# Tuning a nanobody against a DUF5615 protein

The target is a DUF5615 domain-containing protein from Bacteroidota: MKALCDVHIAFKVVYFLQKNGIETKHVNELPNGCFTADPEICDFADQGDYVMITKDADFLDSFLLQKSPRKLLKINLGNITTSRLIAILEENIDYLKSFFETNEGCIEIYSDRIFAYKPN

The starting binder is a 121-residue nanobody: QVQLVESGGGLVQAGGSLRLSCAASGFTSPILATYWYRQAPGKEREWVAAITVRSGATRYADSVKGRFTISRDNAKNTVYLQMNSLKPEDTAVYYCNVLTVDSGGYFDEYWGQGTQVTVSA

Structure prediction before any mutation:
């Protein structure tokens, strides 16, 4: 599993994922940084087989309408602390790794549930 | 029971307008997106337009951009396709397609029976 965190994901999350053996980049590391257009982010993620990690509904819309990015983790937790986000990721990290190592698709994380969407 | 009911097709002269409806009922899993497809005689089915349920994001095939508008009425669980400036080339059976997920998390698709649109010169 490899991960690409969008601009709204704190670098502490990048560090956490790296500690769990997940090669992780942040959108700010791309040539245009935080100004990188969504289609370019999706292309980068798909070319490198990254799971796009985001809070932004535009990536879910792109996943549904354009089938890109091929691997998406959508965070639906509202305005929580970075420490709380890391705790939730830690609780689910083995499931996330297993899912994205064997599937293209989308996982949505809510405070009380997770949804998974797989192409046939 | 899951049902998709398409309506609004018919015969219209070139330059005219039609509004298609796709009413969805009986779904137990969340609907993620709704698509319109069309199939002209002797041709493969082609995608026309799509809308996502949660954000209302839309996309259109190049052949219909600026003429067709997809929209959703959340209260009625109904998706519409407003077709303006119709051309004889738009003649086809129009199909509603709904994307949802099954209990295993796989994408599941439901299709309507189709509604005929005929545009005369």

Numbering runs sequentially along each chain, with no antibody scheme. All structures and effects described here come from computation, not from experiment.

## The site

The target offers a helical stretch carrying D61, F63, L64 and L65, and a strand running from A116 to P119, followed by N120. The binder's CDR2 loop sits against D61, L64 and L65, while CDR1 reaches L64 and Y117. CDR3 lies along the strand, where binder G105 and F107 form backbone hydrogen bonds with target K118.

Each step modifies the parent, meaning the best design so far.

## Step 1: Y106H

Y106, in CDR3, rests against target K118 and N120. With histidine there, computed binding is essentially unchanged, and the parent stays. H106 keeps only the K118 contact, which suggests that touching N120 from here is dispensable.

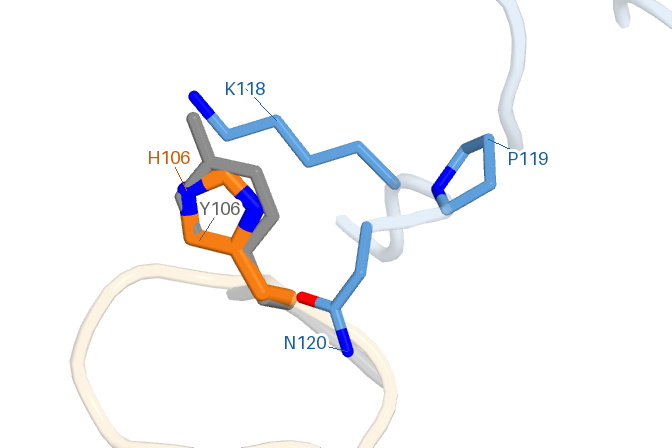
Y106H beside target K118, P119 and N120, with the old side chain gray, the new one orange and target residues blue. These views use one predicted model apiece and draw its polar contacts as dashes; the discussion ignores those that don't recur across predictions.

## Step 2: T52P

CDR2 residue T52 hydrogen-bonds to target D61 and sits against D61, L64 and L65. Computed binding goes down sharply with proline. No reliable pose emerges, but proline lacks the hydroxyl and restricts the backbone, so it may distort the loop.

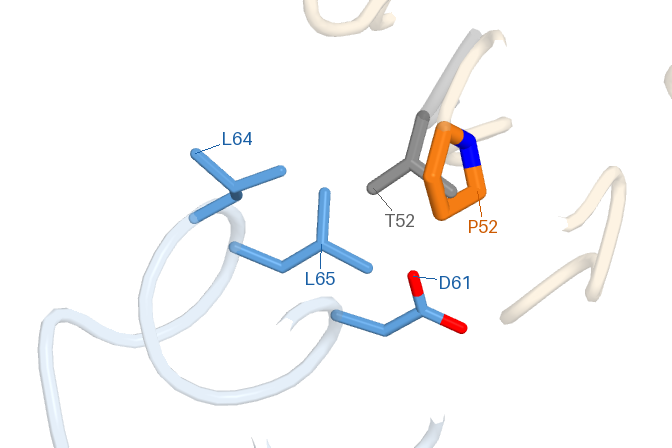
T52P with target D61, L64 and L65.

## Step 3: Y106W

Tryptophan replaces the tyrosine lying on target K118 and N120. Computed binding holds level, so the parent is retained. W106 keeps both contacts and adds target P119, but the extra ring surface apparently buys little.

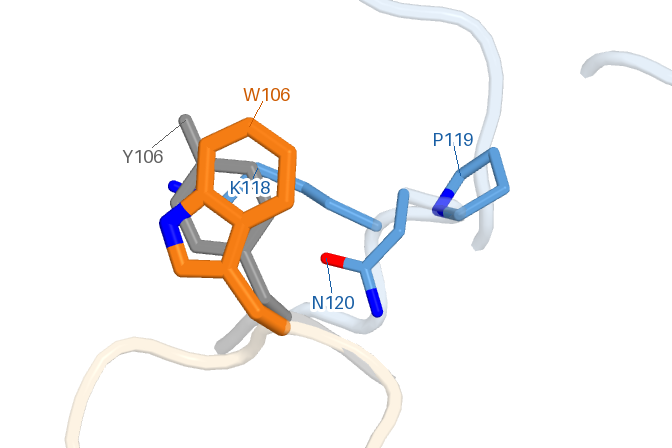
Y106W with target K118, P119 and N120.

## Step 4: V101T

V101, in CDR3, touches target Y117. Threonine makes no real difference to computed binding and is not adopted. T101 still meets Y117, probably because it has nearly the shape of valine.

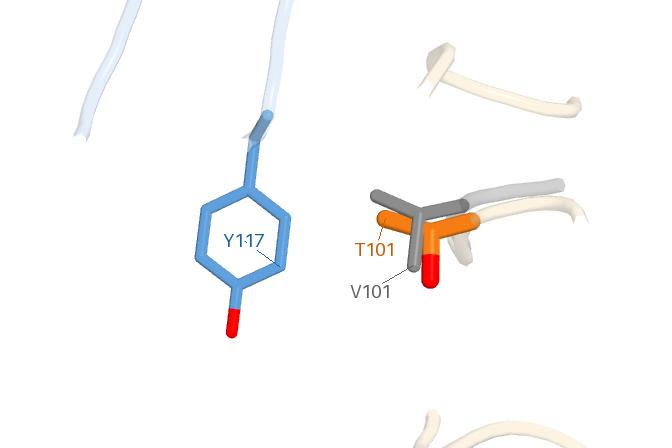
V101T next to target Y117.

## Step 5: F107L

F107 contacts target F63, Y117, K118 and P119, and its backbone hydrogen-bonds to K118 and N120. With leucine, computed binding goes up, and this variant becomes the parent.

L107 keeps F63, Y117 and the backbone pairing with K118, but releases P119 and N120. Binder Y35 and A50 now reach target L65, and binder D108 bonds to N120. Binder L32 leaves Y117, and T52 loses its bond to D61. The smaller side chain may let the whole nanobody settle differently.

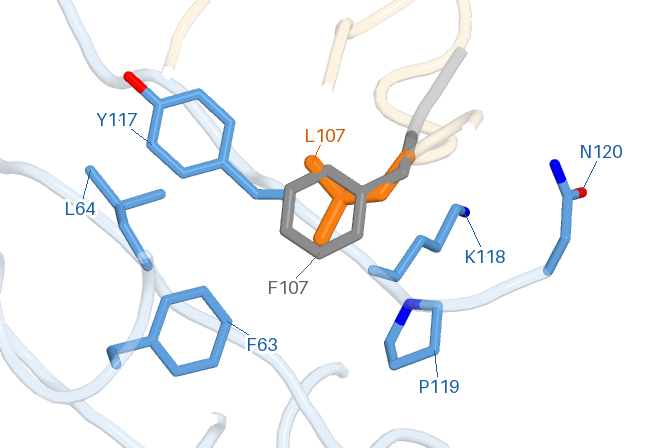
F107L among target F63, L64, Y117, K118, P119 and N120.

## Step 6: L32I and Y35D

In CDR1, L32 touches target L64, while Y35 bonds to the L64 backbone and leans on L65. Together these substitutions send computed binding far down, leaving no trustworthy pose. A carboxylate beside leucines could be costly, though its effect cannot be separated from that of L32I.

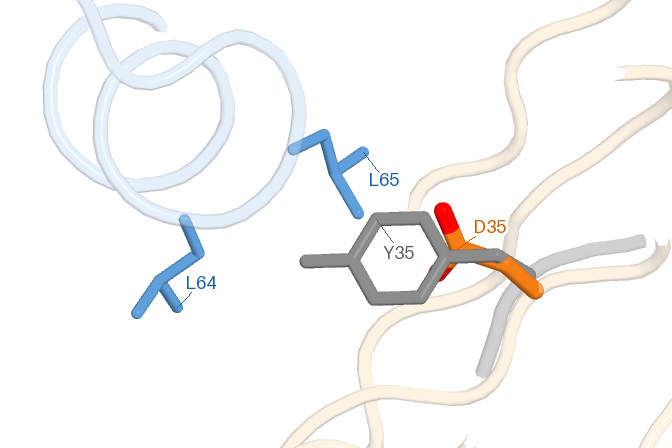
Y35D near target L64 and L65.

## Step 7: V101T

V101 still touches target Y117, and threonine is now tried alongside L107. This time computed binding goes down steeply.

T101 keeps Y117, and binder L32 and R54 gain contacts. However, binder A50 leaves target L65, D108 loses its bond to N120, and E109 loses a salt bridge to target K67. The interface around L107 may be less tolerant of a polar group here. A neutral substitution need not stay neutral in a new parent.

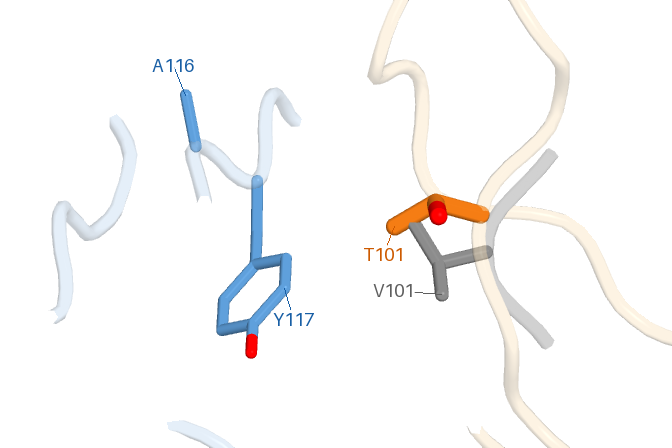
V101T with target A116 and Y117.

## Step 8: Y106G

Glycine removes the ring that covers target K118 and N120. The result is a large fall in computed binding. G106 only grazes target A116. Binder T52 regains its D61 bond, but Y35 and A50 leave target L65 and L107 leaves F63. A more flexible CDR3 plausibly unsettles the packing on the helix.

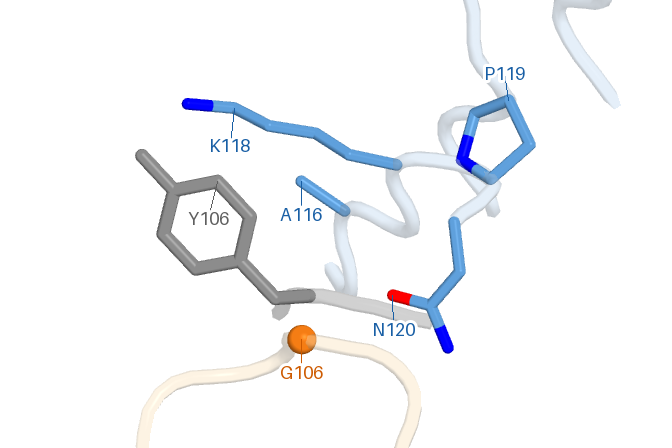
Y106G with target A116, K118, P119 and N120.

## Step 9: P30E

P30, in CDR1, has no lasting contact with the target. Computed binding goes far down with glutamate. E30 makes no stable contact either, and binder R54 loses its hydrogen bond to target Y110. The contacts hardly explain so large a drop; perhaps proline holds CDR1 in shape.

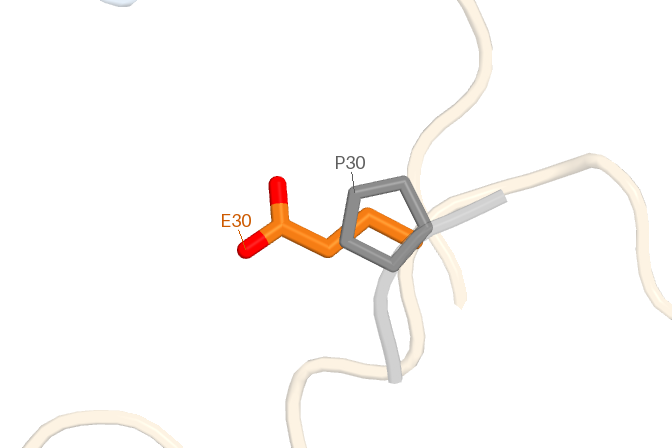
P30E, with no target residue near enough to draw.

## Step 10: A57I

Binder A57, in CDR2, lies against target D61. Isoleucine brings computed binding down by a wide margin. I57 meets the target's own A57 instead. Binder L32 regains Y117, while T52 leaves L64 and R54 loses its Y110 bond. The added bulk seems to displace CDR2.

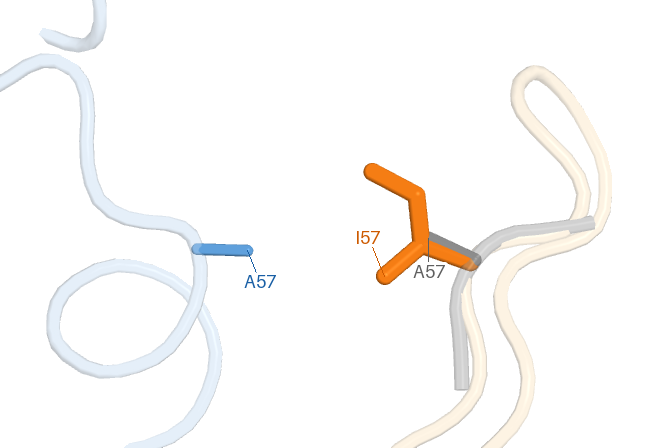
Binder A57I beside target A57, with the old binder laid onto the new pose.

## Step 11: Y35V and Y106G

Y35 holds the target's L64 backbone and touches L65, and Y106 covers K118 and N120. With both replaced, computed binding stays about where it was, and the parent is kept.

V35 and G106 make only glancing contacts, and binder T52 leaves L64. New hydrogen bonds run from binder W47 to the target's L65 backbone, and from binder R59 to Q66 and the D58 backbone. Comparison with step 8 shows that Y35V offsets the cost of Y106G, possibly by letting the helix approach W47.

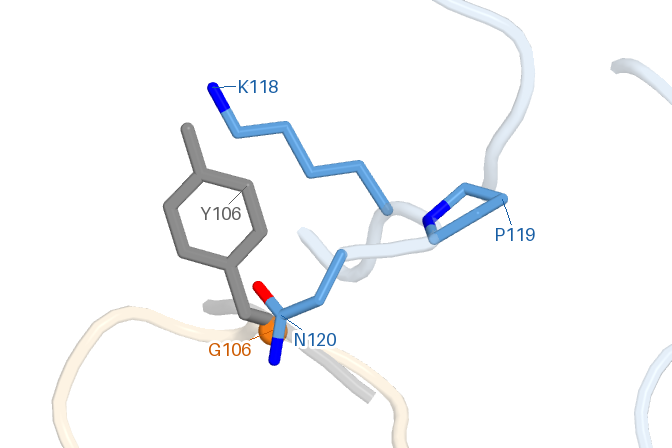
Y106G, one of the pair, with target K118, P119 and N120.

## Step 12: T52K

In this parent, T52 nestles against target D61, L64 and L65 without a hydrogen bond. Lysine drives computed binding down heavily, and the complex cannot be modelled with confidence. Its charge complements D61, but the side chain is probably too long for the space.

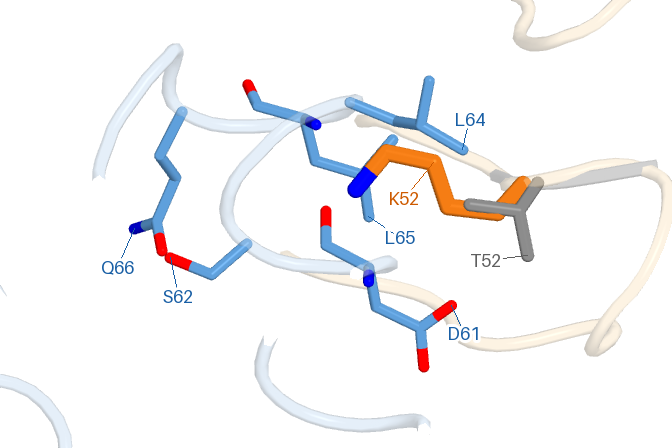
T52K laid onto the earlier design's pose, with target D61, S62, L64, L65 and Q66.

## Step 13: L107I

L107 contacts target F63, Y117 and K118 and pairs with the K118 backbone. On switching to its isomer, computed binding goes down greatly.

I107 keeps those contacts and adds P119 and a bond to N120. Binder L32 returns to Y117 and T52 bonds to D61, much as with F107. Contacts alone do not explain the loss, although branching next to the backbone may fit poorly here.

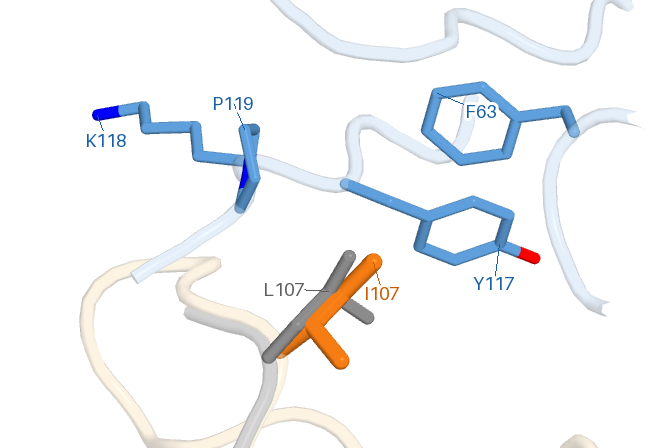
L107I among target F63, Y117, K118 and P119.

## Step 14: S55Y

S55, in CDR2, hydrogen-bonds to target D61. Tyrosine takes computed binding a long way down. Y55 gives up D61 and merely brushes target Y110. Binder L32 and R54 pick up contacts, but R54 loses its Y110 bond and E109 its K67 salt bridge. The ring likely cannot put its hydroxyl where serine does.

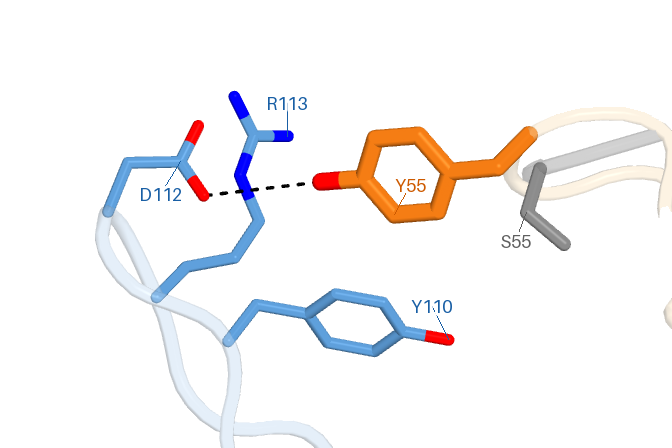
S55Y with target Y110, D112 and R113, the old binder laid onto the new pose.

## Step 15: T52N

Asparagine replaces the threonine resting on target D61, L64 and L65. Computed binding goes up, and T52N joins F107L in the parent.

N52 hydrogen-bonds to D61 and touches L65. Binder R59 gains bonds to target Q66 and the D58 backbone, and L107 pairs with the N120 backbone, while R54 releases target E108 and Y110. A compact amide seems able to reach D61 without the length of lysine or the rigidity of proline.

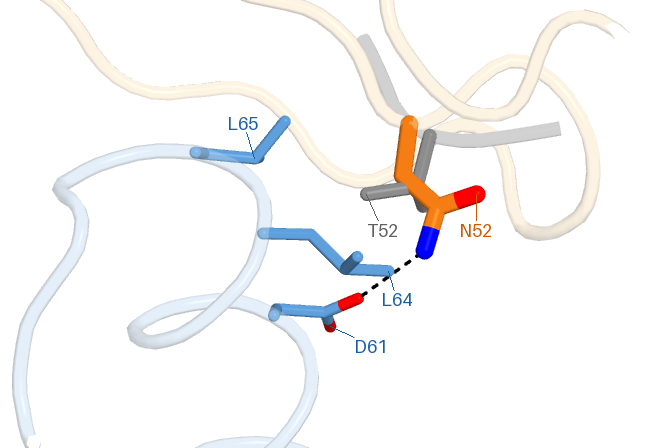
T52N with target D61, L64 and L65.

## Step 16: A57I

Binder A57 still lies on target D61, and isoleucine is now tried alongside N52. Computed binding goes down, though less than in step 10. I57 stays on D61, and binder Y35, Y37 and W47 gain contacts with target L64, K67 and Q66, respectively. These gains leave the drop unexplained; a bulky nonpolar group may crowd the charged D61.

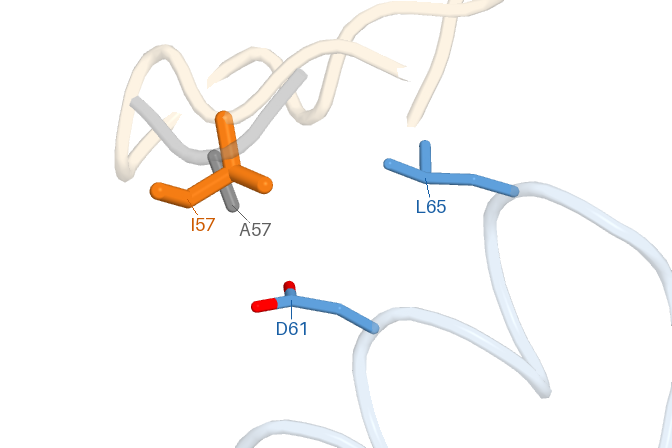
A57I with target D61 and L65.

## Step 17: Y35N and L107F

Y35 engages target L64 and L65, while L107 touches F63, Y117 and K118 and pairs with the K118 and N120 backbones. Computed binding falls sharply for this pair.

N35 loses the L64 bond and scarcely reaches L65. F107 regains P119 and still bonds to N120, though no longer backbone to backbone. Step 5 suggests that phenylalanine contributes to the loss, but neither substitution is isolated here.

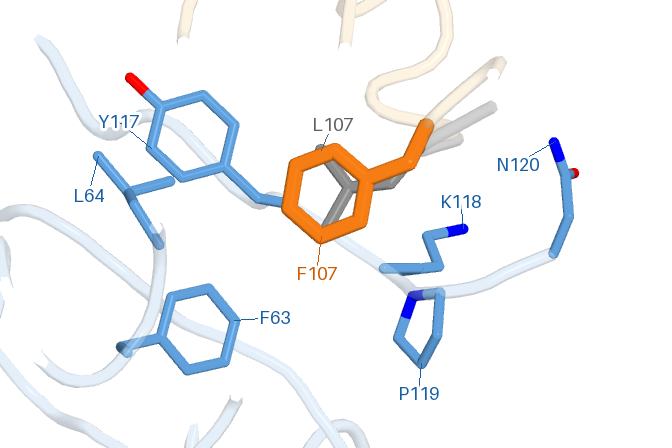
L107F among target F63, L64, Y117, K118, P119 and N120.

## Step 18: Y35V and Y106G

The pair from step 11 returns, again removing Y35 from target L64 and L65, and Y106 from K118 and N120. Now computed binding goes up, and both substitutions are kept.

V35 and G106 themselves hardly meet the target. Binder W47 bonds to the L65 backbone and rests on Q66, binder L99 reaches L64, and binder A57 leaves D61. Removing bulk appears to let other residues close in. This parent differs from that of step 11 only by T52N, so the pair's predicted benefit depends on N52.

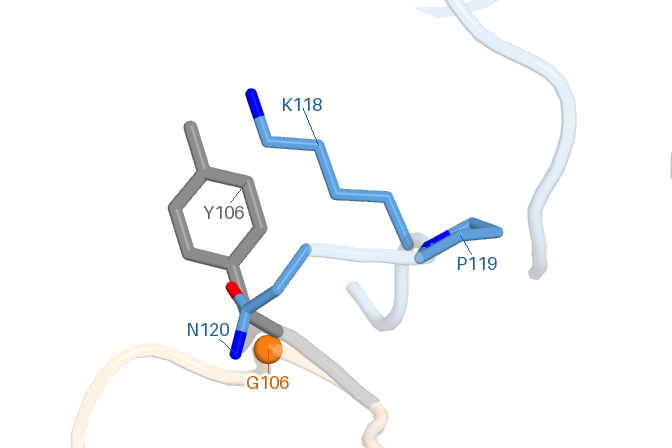
Y106G, made with Y35V, beside target K118, P119 and N120.

## The resulting design

The best design carries Y35V, T52N, Y106G and F107L: QVQLVESGGGLVQAGGSLRLSCAASGFTSPILATVWYRQAPGKEREWVAAINVRSGATRYADSVKGRFTISRDNAKNTVYLQMNSLKPEDTAVYYCNVLTVDSGGGLDEYWGQGTQVTVSA

Its computed binding is far above that of the start, and its interface is modelled with confidence.

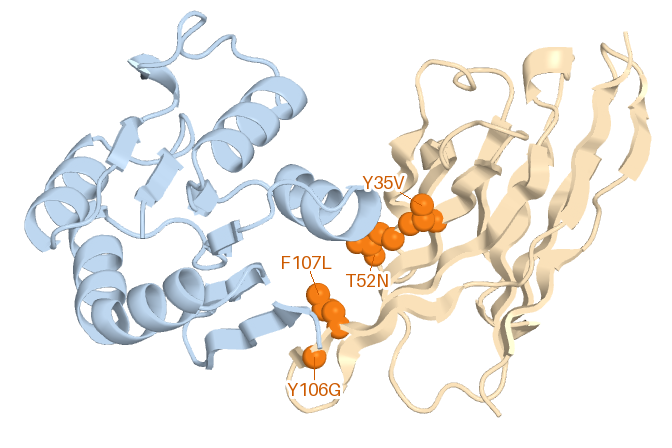
The whole final complex, with the target pale blue, the binder pale orange and side chains that differ from the start as orange spheres.

## What this target wants

On the target's helix, the predictions favor nonpolar cover for the leucines, bordered by polar partners. Binder A50 and L99 meet L65 and L64, and a compact amide at 52 bonds to D61. Framework W47 bonds to the L65 backbone, while R59 forms a salt bridge with target D58.

Along the strand, they favor backbone pairing from binder G105 and L107, with leucine preferred to phenylalanine or isoleucine against target F63 and Y117. Nonpolar V101 also covers Y117. Acidic CDR3 residues complete the interface: D102 and D108 bond to target N120, and E109 pairs with K67.

The predictions disfavor proline or lysine at binder position 52, bulk at 55 or 57, glutamate at 30, and threonine at 101 alongside L107. Aspartate and asparagine at 35 are suspect, though tested only in pairs. Glycine at 106 is favored only in the company of V35 and N52, so each substitution has to be judged in the parent that will carry it.